Researcher: The target is a DeoR family transcriptional regulator from Bacillaceae, possibly just one domain of it.

Target sequence: MILQPQERRGLILEKLKQHGKIDIDDLVTQLHVSGMTIRRDLALLEEEEKIIRTHGGAILKKQIIVETPFRAKEGKHSEQKKRDSSGCHRSFTR

Starting nanobody, numbered sequentially along the chain: QVQLQESGGGLVQAGGSLRLSCAASGRTSSIESMGWFRQAPGKEREFVAAINWKGGYTNYADSVKGRFTISRDNAKNTVYLQMNSLKPEDTAVYYCAAIVDDPYYSGWAYWGQGTQVTVSS

Predicted complex (target, then binder):
Amino acid sequence: MILQPQERRGLILEKLKQHGKIDIDDLVTQLHVSGMTIRRDLALLEEEEKIIRTHGGAILKKQIIVETPFRAKEGKHSEQKKRDSSGCHRSFTR
Amino acid sequence: QVQLQESGGGLVQAGGSLRLSCAASGRTSSIESMGWFRQAPGKEREFVAAINWKGGYTNYADSVKGRFTISRDNAKNTVYLQMNSLKPEDTAVYYCAAIVDDPYYSGWAYWGQGTQVTVSS
Repeated sequence: MILQPQERRGLILEKLKQHGKIDIDDLVTQLHVSGMTIRRDLALLEEEEKIIRTHGGAILKKQIIVETPFRAKEGKHSEQKKRDSSGCHRSFTR
Repeated sequence: QVQLQESGGGLVQAGGSLRLSCAASGRTSSIESMGWFRQAPGKEREFVAAINWKGGYTNYADSVKGRFTISRDNAKNTVYLQMNSLKPEDTAVYYCAAIVDDPYYSGWAYWGQGTQVTVSS
């Protein structure tokens, strides 16, 4: 089965929501792509602040529920990890 | 490069069993997953099963779940497909394939020659 990259990343997030964590070797097996491809996907998802990468996989990035229910649907207030030390200037893309 | 050689195909009656083997040689340290595909006459090649080399994770096509089991022997660089409760619709050429850790290949990069499985009713 061949998925477009955005579809594949959506499936990765779905698996993370179901299990709380995922392993790169499992994703390789389930999605029929190399570990290098999976690592690229995870880097993008981490840059979008949707996941936290681990040594062999990823976990879902939990959002802190603010105290007012009205704000909880979008206004998450958390200390976010924003840099991955990619060596590329983040600002060059702004 | 990686070379793959299948064996174990043959003729079997419906309800019977077969075990396919696929031996890998060459640059086997680059293998991330091995798996099986099949192609019946006049049909497209379809995925059957896969196993991750290091972690042992498995994936099966819905049509074979519960009947087929993939396993590996890393010391022999070999994967196996145990096929039980065979049906005439399982008749196909079965191909072994590998995913490798390589910047030029993102999916199933290496393939064997295929082995025929024929299930008579």

Modeller: Every structure and every change in binding described here is a prediction, not a measurement.

Researcher: What does W108Y do, in the nanobody's CDR3?

Modeller: It is predicted to be advantageous and becomes the working design. Like tryptophan, tyrosine lies against target H32 and hydrogen-bonds to it, while binder Y57 loses touch with target T29. The smaller ring may fit better, but the contacts don't explain the gain.

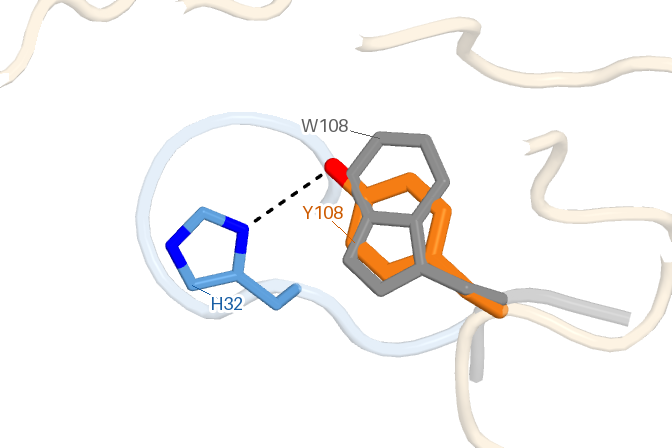
W108Y beside target H32, with the old side chain gray, the new one orange and target residues blue. These views use one predicted model apiece and draw its polar contacts as dashes; the description keeps to bonds found in a majority of the models.

Researcher: How about N52T in CDR2 with S106D in CDR3?

Modeller: The pair scores far below the working design, with no reliable binding mode. N52 had rested on target D25 and hydrogen-bonded to its backbone and to T29, and S106 had a main-chain bond to target S34. Threonine may lack asparagine's reach, though either substitution could be responsible.

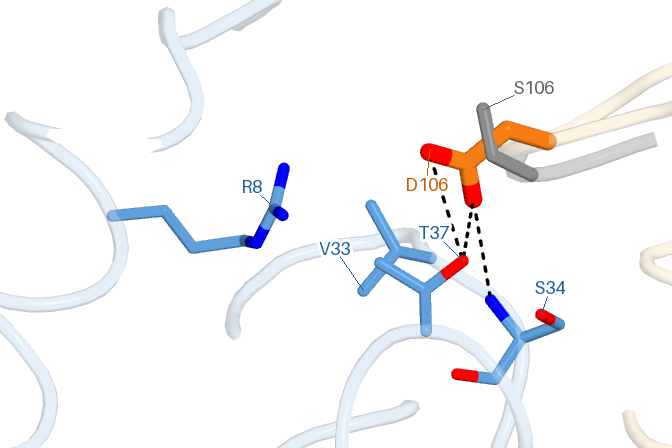
S106D with target R8, V33, S34 and T37.

Researcher: And K54R with G55K, both in CDR2?

Modeller: They are predicted to stabilize the complex, and both are carried forward. R54 retains the lysine's salt bridge to target D25 and also nestles against it. Glycine 55 only grazed D25, whereas K55 lies along target D23 and D25 and forms salt bridges with both. Positive charge plausibly suits this acidic patch.

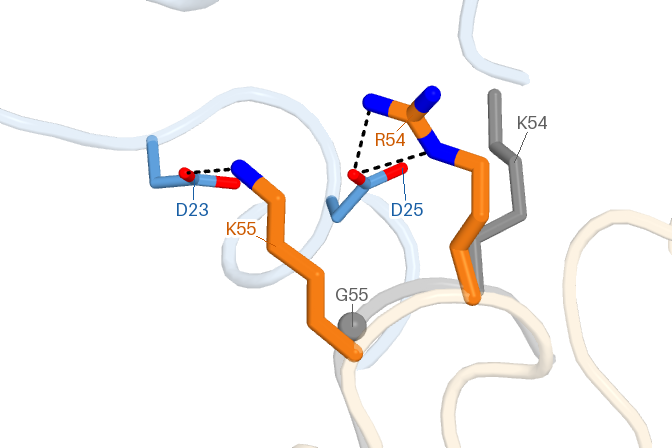
G55K and K54R with target D23 and D25.

Researcher: What comes of R54N, together with V100L in CDR3?

Modeller: Predicted affinity is lower, so neither is kept. N54 offers target D25 a neutral hydrogen bond in place of a salt bridge, a likely cost. Leucine 100, like valine, only brushes target S34. Binder I99 also slips off target V28, and Y108 loses its hydrogen bond to target H32.

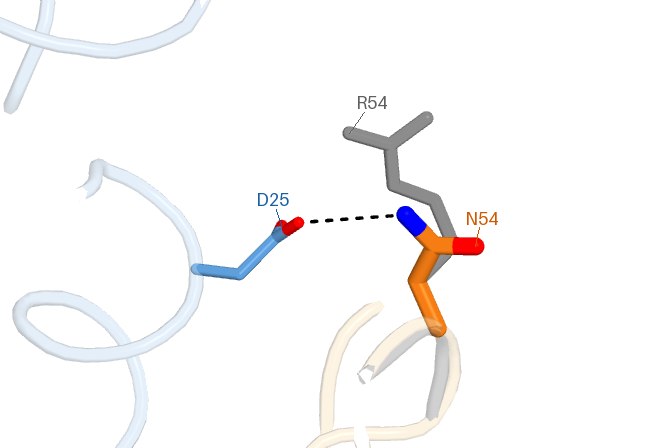
R54N near target D25, with the old binder overlaid on the new pose.

Researcher: What about E32Y in CDR1 plus Y57T in CDR2?

Modeller: That is predicted to be severely damaging, and no trustworthy pose emerges. Binder E32 had hydrogen-bonded to the backbone of target G35, and Y57 had covered target D23, D25 and D26. A ring may crowd the first site, or threonine may be too small for the second.

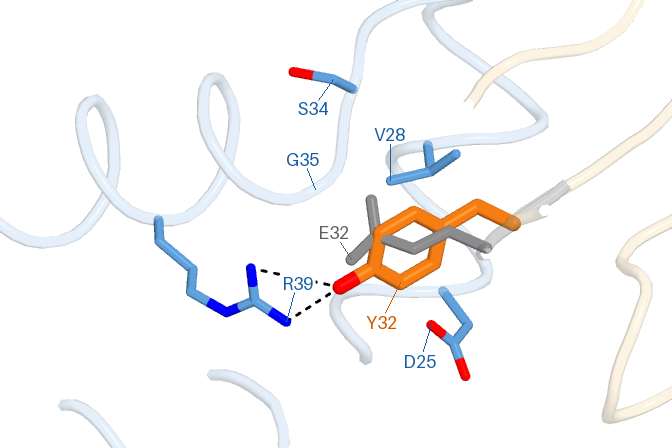
E32Y with target D25, V28, S34, G35 and R39.

Researcher: How does P103N fare in CDR3?

Modeller: It is predicted to be tolerated, without benefit, so proline stays. Proline sits against target M36, which asparagine hardly reaches, but binder Y105 gains a backbone hydrogen bond to target S34. The loss and gain may offset each other.

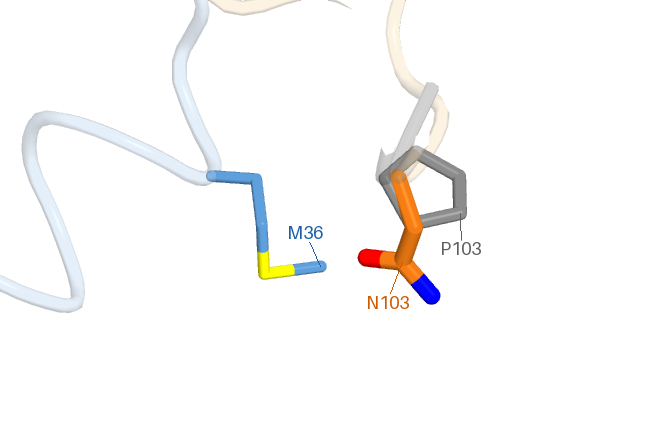
P103N near target M36, with the old binder overlaid on the new pose.

Researcher: Suppose N52Y is combined with I99T in CDR3.

Modeller: The variant scores far below the working design and has no dependable placement on the target. N52 had held target D25, where tyrosine may be too bulky. I99 had filled the space beside target V28, H32, V33 and S34, and threonine is smaller and more polar. Their effects can't be separated here.

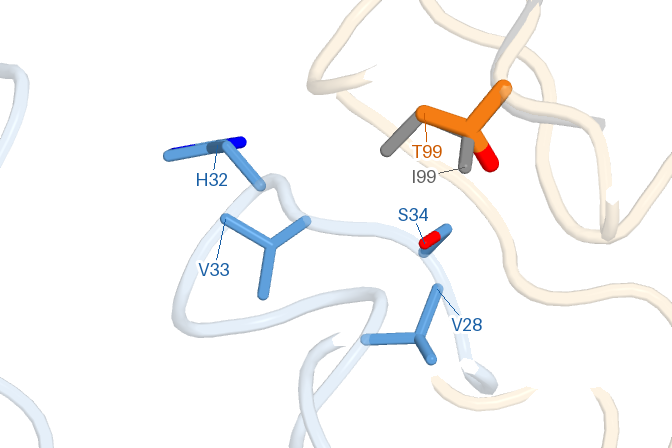
I99T with target V28, H32, V33 and S34, the variant overlaid on the earlier pose.

Researcher: And the CDR3 neighbours D102V and P103K?

Modeller: They are predicted to destabilize the complex greatly, leaving the pose uncertain. D102 had only skimmed target M36, and P103 had leaned on it. Since asparagine could replace that proline, the lost contact seems an insufficient reason. Removing a negative charge and adding a positive one near target R40 might be unfavourable, or the loop might change shape.

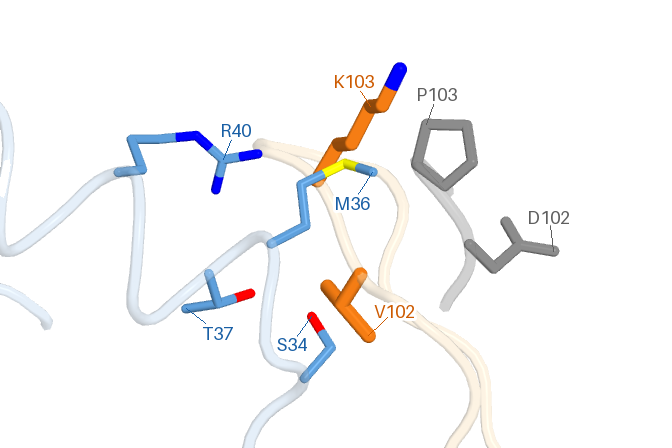
P103K and D102V with target S34, M36, T37 and R40, the variant overlaid on the earlier pose.

Researcher: What happens with K55S and S106D?

Modeller: Predicted affinity falls, and the working design stands. Serine gives up the salt bridges to target D23 and D25. Binder Y57 shifts from those aspartates to target T29, and T58 loses its backbone bond to target Q30. Meanwhile D106 touches target V33 and hydrogen-bonds to S34 and T37, and binder S33 and N52 bond to target T29. These gains apparently don't make up for the disturbed CDR2 contacts.

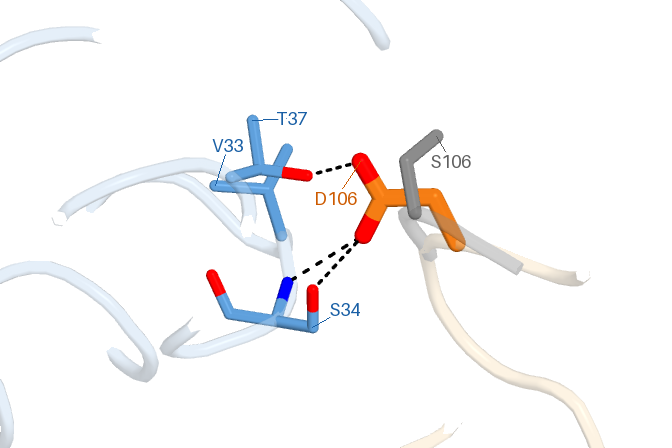
S106D with target V33, S34 and T37.

Researcher: What about Y108S by itself?

Modeller: It is predicted to be highly damaging, with no convincing pose. Tyrosine had both covered target H32 and hydrogen-bonded to it. Serine keeps a hydroxyl but loses the ring and its reach. Since tryptophan also supports this contact, the position seems to need a large aromatic side chain.

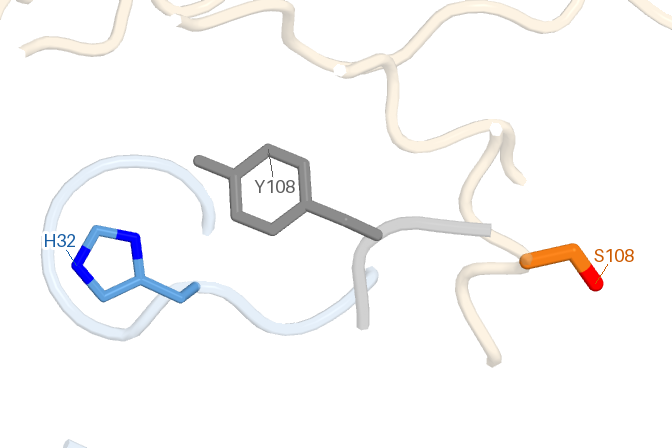
Y108S near target H32, the variant overlaid on the earlier pose.

Researcher: How do W53R and K55G do in CDR2?

Modeller: They score below the working design and are dropped. Neither tryptophan nor arginine at 53 makes lasting contact, and glycine forfeits K55's salt bridges. Binder N52 moves from target D25 to D26, Y57 leaves target D23, and binder S33 picks up target T29. A nearby arginine apparently cannot stand in for a lysine that reaches the aspartates.

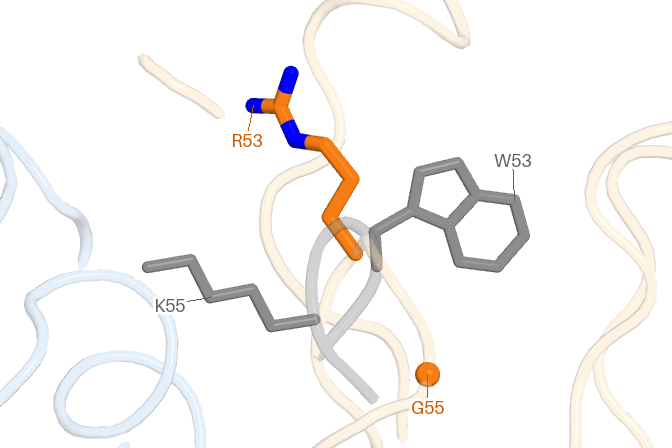
K55G and W53R, with the old binder overlaid on the new pose and no target residue close enough to draw.

Researcher: And I99T with S106T?

Modeller: Predicted affinity is much lower. T106 preserves the main-chain bond to target S34 and adds contact with T37, and binder Y105 also bonds to S34. But T99 scarcely reaches target V28 and V33, and loses H32 and S34. Lost hydrophobic filling at 99 is the likelier cause, though it isn't isolated.

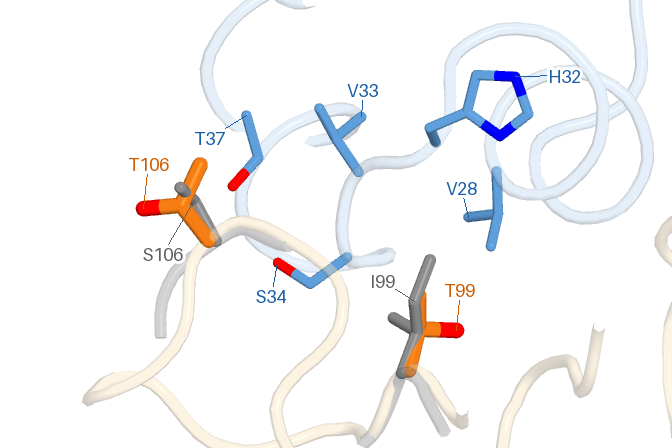
S106T and I99T with target V28, H32, V33, S34 and T37.

Researcher: What about W53M in CDR2 and Y104R in CDR3?

Modeller: Together they are predicted to be advantageous, and both join the working design. Neither position touches the target consistently, before or after, so the contacts don't explain the improvement. Loop shape or overall charge could contribute, but neither substitution can be credited alone.

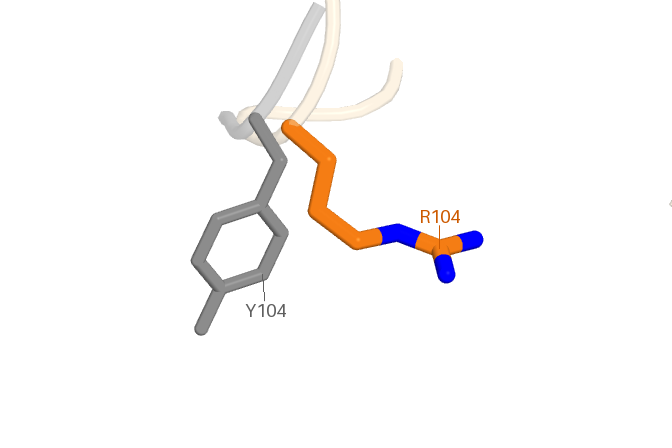
Y104R, with no target residue close enough to draw.

Researcher: How does D101M in CDR3 compare?

Modeller: It scores about level with the working design and isn't adopted. Aspartate and methionine both make only glancing contact with target M36, so the added hydrophobic side chain seems to find little to bury itself against.

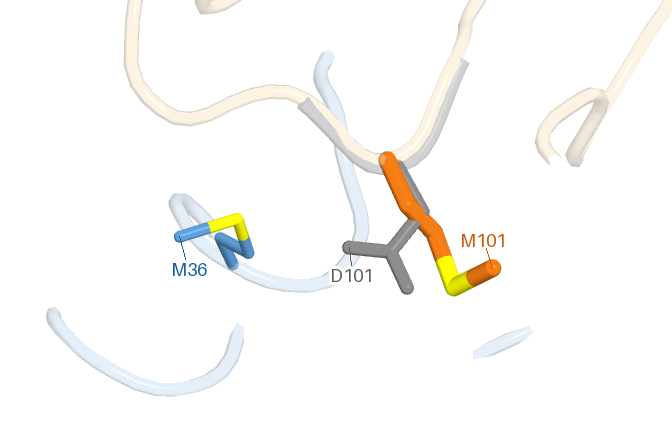
D101M beside target M36.

Researcher: What follows from E32N with I99V?

Modeller: They are predicted to destabilize the complex sharply. Binder N32 gives up glutamate's bond to the target G35 backbone, instead bonding to D25 and touching V28, while binder S33 bonds to target T29. V99 still meets target V28 and S34 but loses H32 and V33. Both side chains are shorter, and either loss of reach could matter.

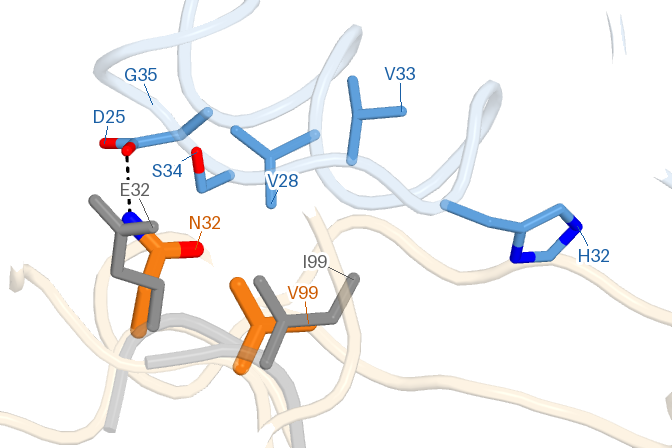
I99V and E32N with target D25, V28, H32, V33, S34 and G35.

Researcher: And R54K with Y57R?

Modeller: That pair is predicted to be very damaging. R57 forms salt bridges with target D23 and D26, but no longer covers D23 and D25 as the ring did. K54 makes no stable contact, although lysine there reached target D25 earlier. K55 lies less closely on D23, and binder T58 and Y108 lose their bonds to target Q30 and H32. Extra charge seems not to compensate for a poorer fit.

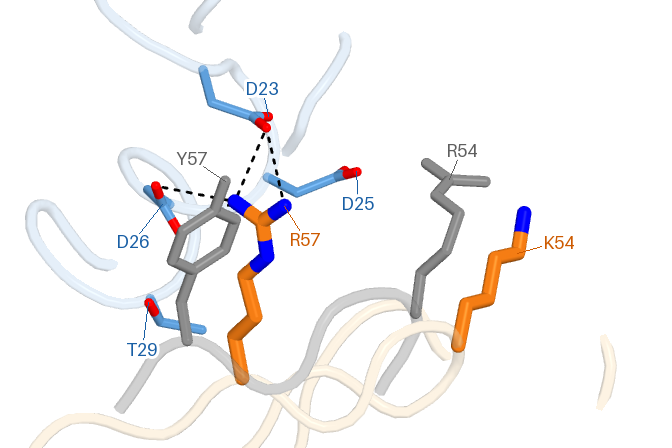
Y57R and R54K with target D23, D25, D26 and T29.

Researcher: What do I51F and K55I do in CDR2?

Modeller: Predicted affinity drops steeply, and the binder has no well-defined pose. I51 had only marginal contact with target T29, so phenylalanine might act by distorting the loop. Isoleucine at 55 cannot form salt bridges with target D23 and D25. Serine and glycine there still allowed a pose, so lost charge is probably only part of the explanation.

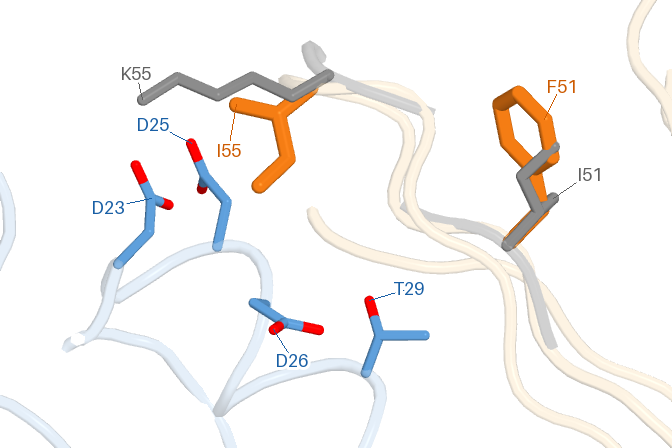
K55I and I51F with target D23, D25, D26 and T29, the variant overlaid on the earlier pose.

Researcher: How about Y57F with D101N?

Modeller: They are predicted to be tolerated, with essentially no change, and aren't kept. F57 covers target D23, D25 and D26 just as tyrosine does, suggesting that the ring matters more than the hydroxyl. N101 remains at the fringe of target M36.

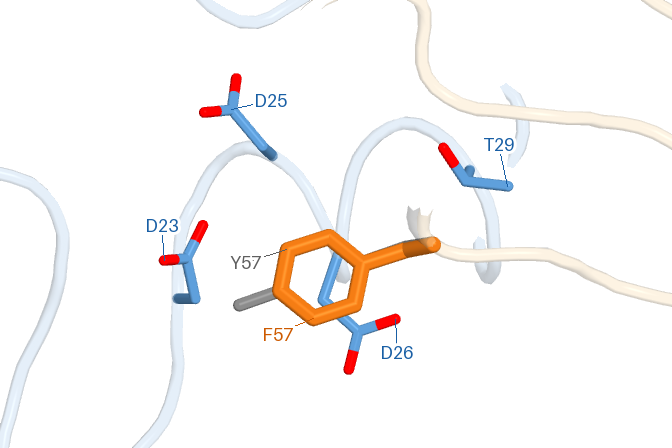
Y57F with target D23, D25, D26 and T29.

Researcher: Which design comes out best overall?

Modeller: The one carrying W53M, K54R, G55K, Y104R and W108Y. It scores far above the starting nanobody, and its interface is predicted with confidence.

Its sequence is: QVQLQESGGGLVQAGGSLRLSCAASGRTSSIESMGWFRQAPGKEREFVAAINMRKGYTNYADSVKGRFTISRDNAKNTVYLQMNSLKPEDTAVYYCAAIVDDPRYSGYAYWGQGTQVTVSS

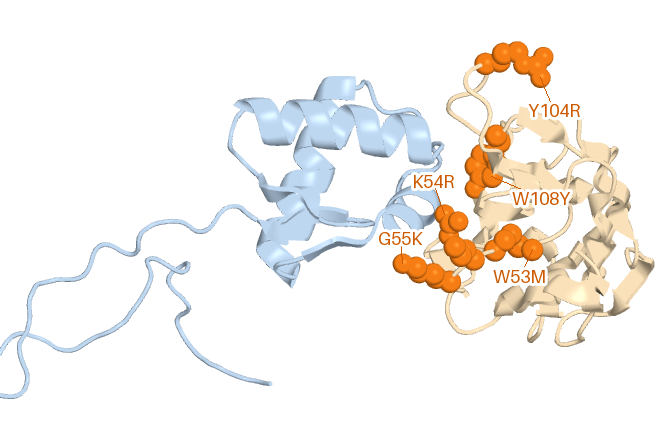
The whole final complex, with the target pale blue, the binder pale orange and side chains that differ from the start as orange spheres.

Researcher: So what does this target want from a binder?

Modeller: At the acidic patch of target D23, D25 and D26, the predictions favor long, positive side chains at binder 54 and 55, an aromatic ring at 57, and asparagine at 52. Around target H32 they favor tyrosine at 108 and isoleucine at 99, which also reaches target V28, V33 and S34, with framework F47 alongside.

The best design also keeps hydrogen bonds from binder E32 to target G35, T58 to Q30, N59 to T29 and S106 to S34. Binder 101 appears permissive, and 103 accepts asparagine. The benefit of M53 with R104 remains unexplained.

The predictions argue against shrinking 99 or 108, removing the charge at 54 or 55, giving up the ring at 57, or replacing E32 or N52, though apart from 108 that evidence comes from paired substitutions. They favor preserving this fit over adding polar contacts at its expense.